Minibinder variants against a fungal enoyl-CoA hydratase

The target is an enoyl-CoA hydratase from leotiomyceta, possibly one domain of the full protein.

Target sequence: MNLGGRSFPRMTPFRSSGHTKTQAIKRPLKTTIRVLVHPTTTMPIRISARRVPTLLKPSLYTARLYSTPTSTIKVTRVPAPHAGNIRILSLNRPTARNAISKQLLSELRQQVEEISNEPEDGPTRALILASESDQAFCAGADLKERLTMCGDETKQFLTLLRDTFTRLSLLPIPTISAISSVAFGGGLELALTTTFRVFGSTSTVALPETRLAIIPGAGGTFRLPSLIGTARARDMILTGRRVTAAEAYFMGLCDRLVEVDEVQGDKTKERELVLTQAVALARDVCEGGPVATRAALQAVNSWGAGEEAENLAYERVLVTQDRIEALKAFGEKRPPIFKGR

Starting minibinder, 94 residues: GETDEEILERIRQLLIKFQFKLIDLFDAYLDGEITWEETKEIYKKKYEDAKKELKENVPMLSDEDVKKLVTAAANYIIQAFSEQDDRLLELMNL

Co-folded model of the target and the binder:
Amino acid sequence: MNLGGRSFPRMTPFRSSGHTKTQAIKRPLKTTIRVLVHPTTTMPIRISARRVPTLLKPSLYTARLYSTPTSTIKVTRVPAPHAGNIRILSLNRPTARNAISKQLLSELRQQVEEISNEPEDGPTRALILASESDQAFCAGADLKERLTMCGDETKQFLTLLRDTFTRLSLLPIPTISAISSVAFGGGLELALTTTFRVFGSTSTVALPETRLAIIPGAGGTFRLPSLIGTARARDMILTGRRVTAAEAYFMGLCDRLVEVDEVQGDKTKERELVLTQAVALARDVCEGGPVATRAALQAVNSWGAGEEAENLAYERVLVTQDRIEALKAFGEKRPPIFKGR
Amino acid sequence: GETDEEILERIRQLLIKFQFKLIDLFDAYLDGEITWEETKEIYKKKYEDAKKELKENVPMLSDEDVKKLVTAAANYIIQAFSEQDDRLLELMNL
């Protein structure tokens, strides 16, 4: 939880009572200043007016002259080795530096649930979280929404946020965060949910929540120390300091460090190079049999249960056709063709 | 008249309106759409406009209280964005 709460301290020193010995309000000056917030004013209708040929009802467009909300998650798919695809979820609120709004969270959750509900031989082999913003992977909580939430709304949002991050962290497929530019607060907490973190060499991360008198509320206090140890996690969380990609790699927060020197200064190319390397990692993982990859991930994630967890995961692969194919391909001196069953 | 709670809610809404403008300003600066010098000048104007609007809409507030409220609202947003660029902290001294 990045900027949390009904404890929105009302960012003002106001109290609801006691502070105002409210003299009867000077009603004679109650001439209403009619400052109406016009509900239609700032909608961005300009950009694509050129492209919309007609005002249609309702097939693909539910049009008014102002735009409908743009999806905050852009979904693309690329082929995986053997079978299925790698799903790329690109955070798509570039003007808000991909801050986690209610809409973004809802769209993320929908994707996570869809993948979670796939059968073991389902088509999604790996998931990549990426960004449509050159300026951020994810800057954290949506400050505008947080400023307007009451305490109950804040609790509901945090519950949904935590549950979504938990579900993402428990996906049975490899997941990758492709981080360029910045991941701060809830944005870093989102990145902590994935199996791998791929950083561009110019990227920076932080958990700065205590600077706003809150704490990491979406898993930073337990997922970060599980990766880098408690001493380093306390340093990051209690100071709120920025950590470079190189230091993140040294401490185990970053799994792949992508040198972007040859494209330095072009943030779009930096972001694209990081994504390319995340896709390469996903493809490398997907060269394995789909069931075996899922079982291995499960076993590693259950490391604390030791041999019992490993043996249970191993039973999943003993009954697969892919295991038989691997043995046959080895004997025939050819590459195997895995089908995920 | 208006209850104390209604007055406080009106104050809160005006301060949030100002804070939204600051978020938009700082997003524009961080995206490279405006320079630091432009950001400082726009901030000064929005800060003064917010004080004026708060005083006009809640005339019972003293000028000192208006300044304290608007400054606190601004500093909260500045602090939140300073994690991305420490230069923004300079605005607290204006």

The site includes a target helix carrying L143, K144, L147 and T148, further nonpolar surface at F184, P208 and L212, and the loop arginines R97 and R242. The binder meets it mainly through helices 1 and 3. All structures and binding outcomes here are computed, not measured. Each round mutates the parent sequence, meaning the best binder so far.

1. The mutations are D24E and L61M. Binder D24, in helix 1, forms a salt bridge with target K144, while loop residue L61 has no stable contact. If these go ahead, the parent sequence is predicted to remain the better binder. The variant cannot be placed reliably. The longer glutamate may fit the salt bridge poorly, though L61M could also contribute.

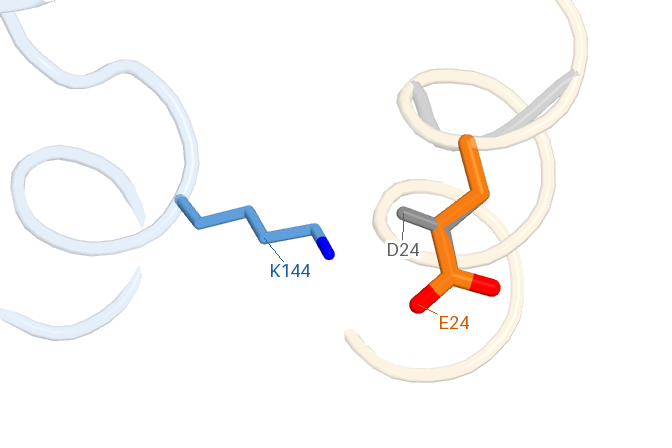
D24E near target K144, with the variant laid onto the parent's pose (old side chain gray, new orange, target residues blue). These views use one predicted model apiece and draw its polar contacts as dashes; only those that persist from model to model count as bonds in the text.

2. I16S and F20Y alter helix 1, where binder I16 rests on target L147 and binder F20 on target K144, L147 and T148. Once both are in the sequence, predicted affinity is lower, and the parent stays. No dependable pose emerges. Both mutations add hydroxyls, which may be costly to bury against leucine.

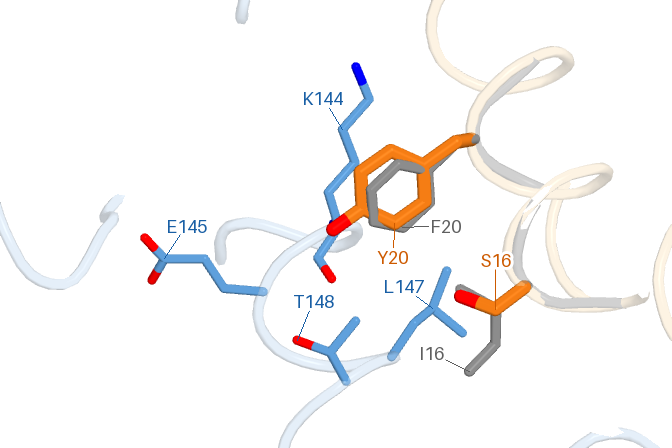
F20Y and I16S on the parent's pose, with target K144, E145, L147 and T148.

3. T71D and A72E add acids to helix 3. Binder T71 has no lasting contact, and A72 grazes target P13. If the binder takes these on, its modelled engagement is about preserved, and the parent is kept. In a shifted pose, E72 lies against target R34 and V37. Binder D27 gains a salt bridge to target R97 as binder D86 loses one to target R242, so the changes may cancel.

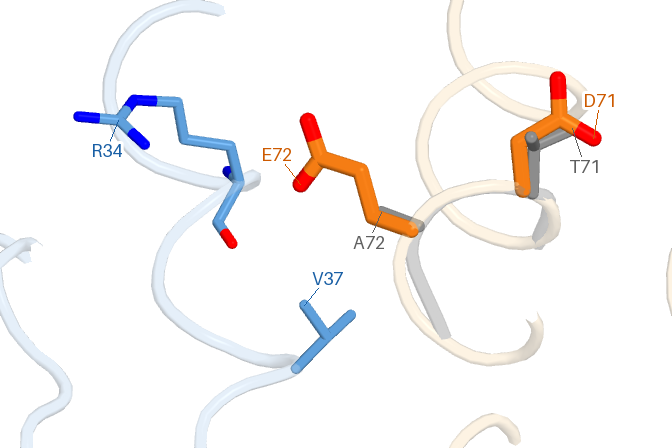
A72E and T71D with target R34 and V37, the parent laid onto the new pose.

4. Next come R12S in helix 1 and Q84R in helix 3. Binder R12 brushes target L147, while Q84 hydrogen-bonds to target R97 and contacts target F184. The pair is expected to leave the binder holding less tightly, and is dropped. The variant's placement is uncertain. An arginine at position 84 plausibly repels target R97, but its effect is not isolated.

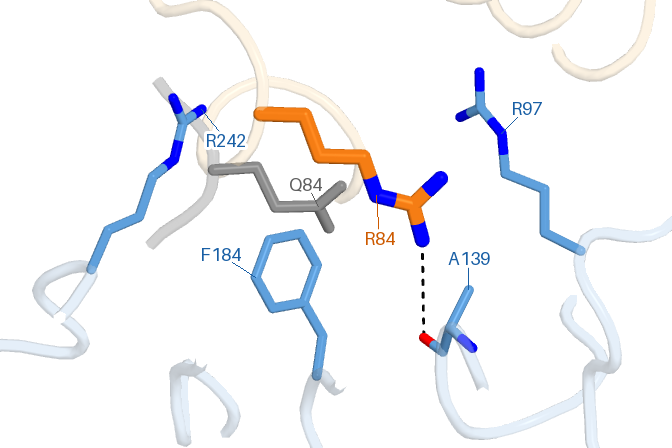
Q84R with target R97, A139, F184 and R242.

5. F20W enlarges the binder ring lying on target K144, L147 and T148, and A72M lengthens the side chain near target P13. Judged against the parent sequence, the computed effect is a reduction in binding, so neither is kept. No convincing complex forms in the prediction. Tryptophan may be too bulky here, or methionine may crowd the interface.

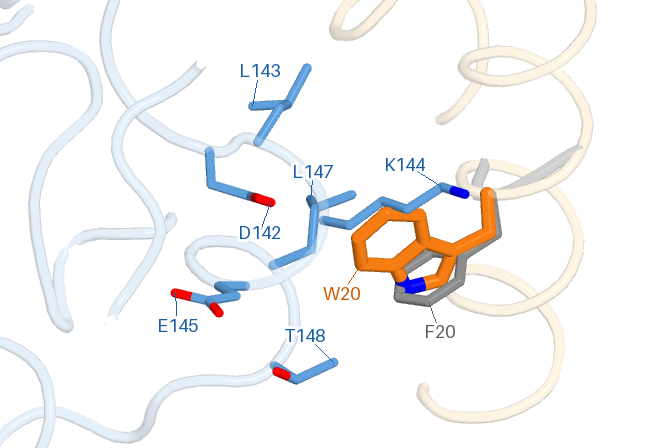
F20W on the parent's pose, with target D142, L143, K144, E145, L147 and T148.

6. L8Q and D31N put amides into helix 1. Binder L8 touches target H19, and D31 forms a salt bridge with target R97. Edited this way, the binder is predicted to bind far more strongly, and it becomes the parent sequence. The pose shifts: Q8 meets target I33 and hydrogen-bonds to the backbone of target R34, while N31 hydrogen-bonds to target R97 and the target T95 backbone. Binder D4 and I11 now reach target I33 and V35 respectively, and binder D27 pairs with target R97. Amides both donate and accept hydrogen bonds, so the two may secure opposite ends of the helix, though their shares cannot be separated.

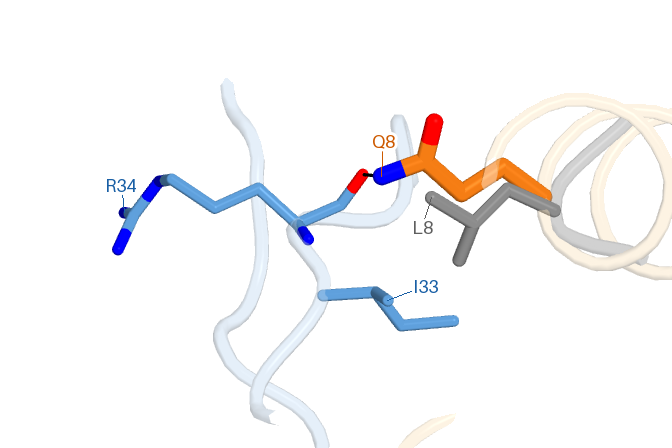
L8Q with target I33 and R34, the previous parent laid onto the new pose.

7. This round combines F20I with E56K. Binder F20 now contacts target Y61 as well as K144, L147 and T148, while binder E56, in helix 2, has no regular partner. With these mutations made, the parent sequence is expected to be the better binder, and it stays. I20 retains only target K144, the pose moves, and binder Q8 leaves target I33. Isoleucine probably cannot cover the surface that the ring spans.

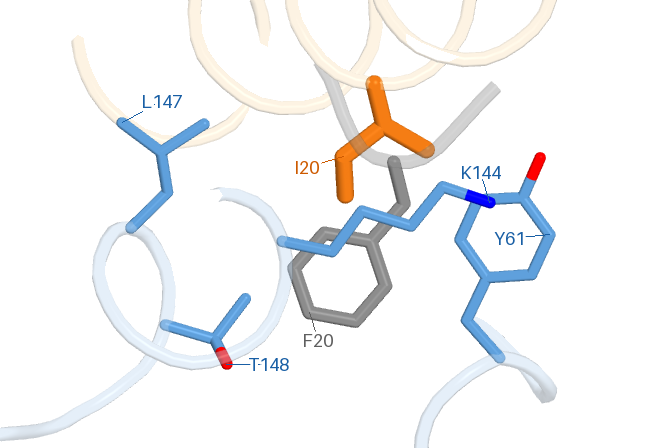
F20I with target Y61, K144, L147 and T148.

8. The mutations are I23S in helix 1 and A73I in helix 3. Binder I23 sits against target L143 and K144, and A73 just reaches target V37. With both in place, computed affinity is far lower, and the pair is discarded. There is no trustworthy pose to inspect. Serine likely gives up hydrophobic packing, and isoleucine may need more room than position 73 offers.

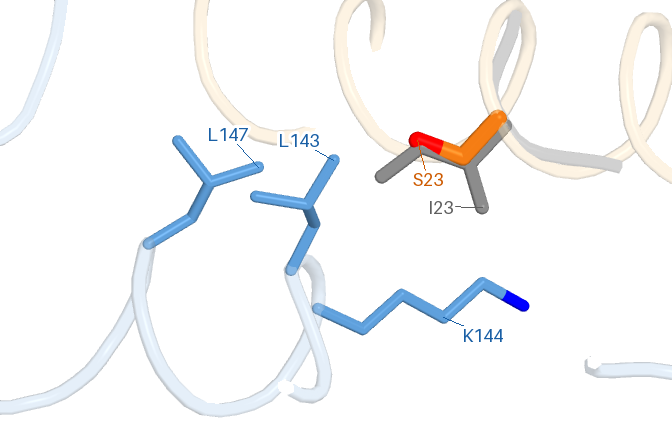
I23S on the parent's pose, with target L143, K144 and L147.

9. K17A and L30S shorten helix 1 side chains that lie against target Y61 and R97, respectively. If the binder adopts them, its predicted engagement is impaired, so the parent continues. A17 loses contact, S30 only skims target R97 and Q135, and binder N31 loses its hydrogen bonds to target T95 and R97. Leucine may help hold this target loop in place for N31.

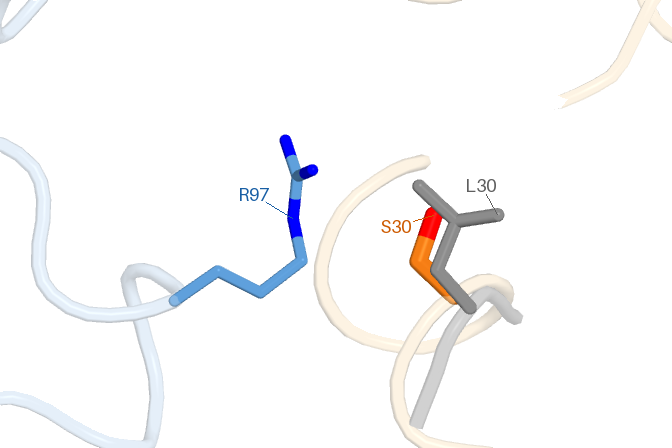
L30S beside target R97.

10. I16V and F20E come together. Binder I16 lightly touches target L147 and T148, and F20 covers both along with target Y61 and K144. The prediction is that they leave the binder attached far less tightly, and neither is carried forward. In a shifted pose, V16 has no stable contact and E20 touches only target K144. A carboxylate is probably a poor substitute for a ring beside target L147.

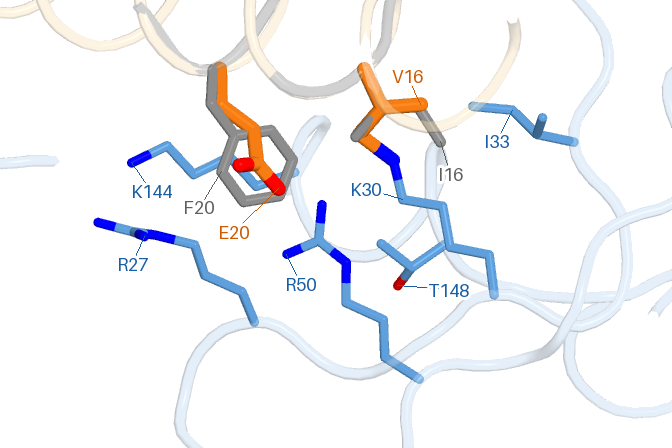
F20E and I16V with target R27, K30, I33, R50, K144 and T148, the parent laid onto the new pose.

11. D27E changes helix 1 and E83P the end of helix 3. Binder D27 pairs with target R97. Binder E83 contacts target P208, forms a salt bridge with target R211 and makes a backbone hydrogen bond to target R242. Relative to the parent sequence, the modelled effect is an improvement, and both mutations are carried forward. E27 rests on target A96, and P83 keeps the P208 contact and backbone bond. Both salt bridges go, but binder L30 and N31 add contacts with target R97, as does binder Q8 with target R34. A closer fit may outweigh the lost charge pairs.

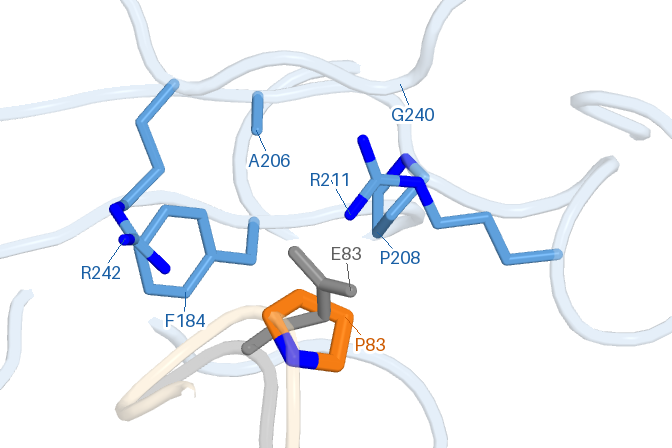
E83P with target F184, A206, P208, R211, G240 and R242.

12. A73E and Q79L alter helix 3 residues that graze target V37 and L212, respectively. So mutated, the binder is expected to bind less strongly, and the parent is retained. The pose is different, with E73 lacking a stable partner and L79 brushing target R10 and L212. Together with round 8, this suggests that position 73 prefers a small residue, though neither round isolates it.

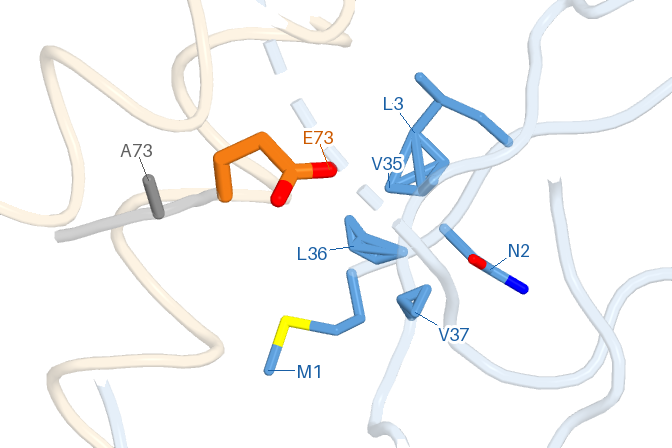
A73E with target M1, N2, L3, V35, L36 and V37.

13. K17P and L30M return to helix 1. Binder K17 skims target L60, while L30 lies against target R97 and makes a backbone hydrogen bond to it. If these go ahead, the parent sequence is predicted to bind better, so it stays. M30 still touches target R97 but lacks the hydrogen bond, and the pose shifts. Proline in mid-helix may distort the binder's main contact surface.

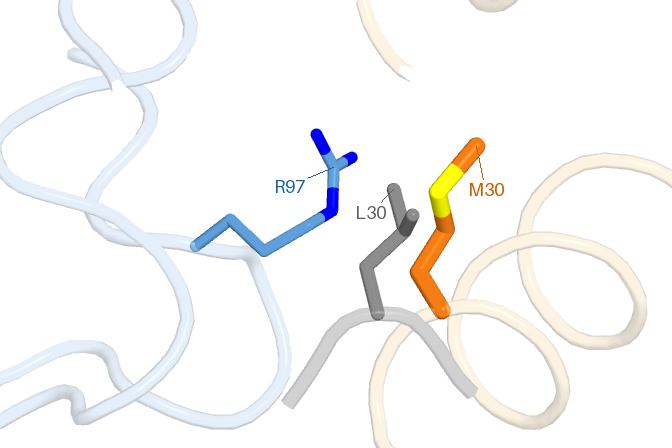
L30M beside target R97.

14. The pair is F20D and K68I. Binder F20 spans target K144, L147 and T148, and K68, in helix 3, just reaches target M43. Once they are in the sequence, modelled affinity is far lower, and both are set aside. D20 forms a salt bridge with target K144, and I68 settles on target M43. These gains apparently cannot replace the ring's packing on target L147 and T148.

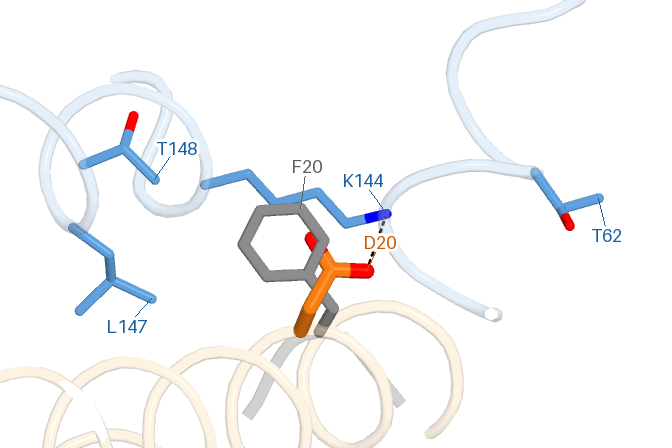
F20D with target T62, K144, L147 and T148.

15. E2Q and E5K remove acids near the binder's N terminus. Loop residue E2 brushes target R51 and T54, and E5, in helix 1, has no lasting contact. With these taken on, predicted engagement is roughly preserved, and the parent stands. Neither new residue holds a contact, which may explain the tolerance. Binder R10 and M60 pick up target K57 and R51, respectively, without evident benefit.

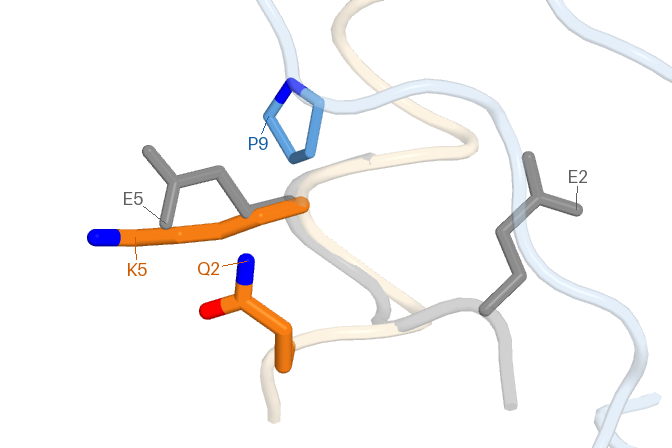
E2Q and E5K with target P9, the parent laid onto the new pose.

The highest-ranked design comes from round 11 and carries L8Q, D27E, D31N and E83P. It is predicted to bind far better than the start, with a confidently modelled interface.

Final sequence: GETDEEIQERIRQLLIKFQFKLIDLFEAYLNGEITWEETKEIYKKKYEDAKKELKENVPMLSDEDVKKLVTAAANYIIQAFSPQDDRLLELMNL

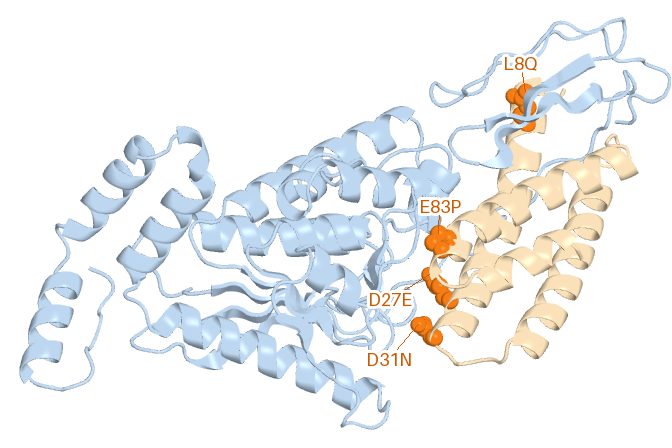
The final complex, with the target pale blue, the binder pale orange and side chains that differ from the start as orange spheres.

The predictions favor a nonpolar center, with binder F20, I23, Y76, I77 and F81 covering the target helix around L143 and L147, and binder D24 pairing with target K144. Every variant replacing F20 ranks lower, most sharply those with acids, although each carries a second mutation.

Around that center, they favor neutral amides: binder Q8 at the target I33–R34 strand, and binder N31 and Q84 at the target loop bearing R97, supported by binder L30. Binder E27 and P83, favored as a pair, sit on target A96 and P208.

With the same caution about paired mutations, the predictions argue against polar replacements at binder positions 20 and 23, larger residues at 73, arginine at 84 and proline within helix 1. For this target they favor broad nonpolar packing and backbone hydrogen bonds over additional salt bridges.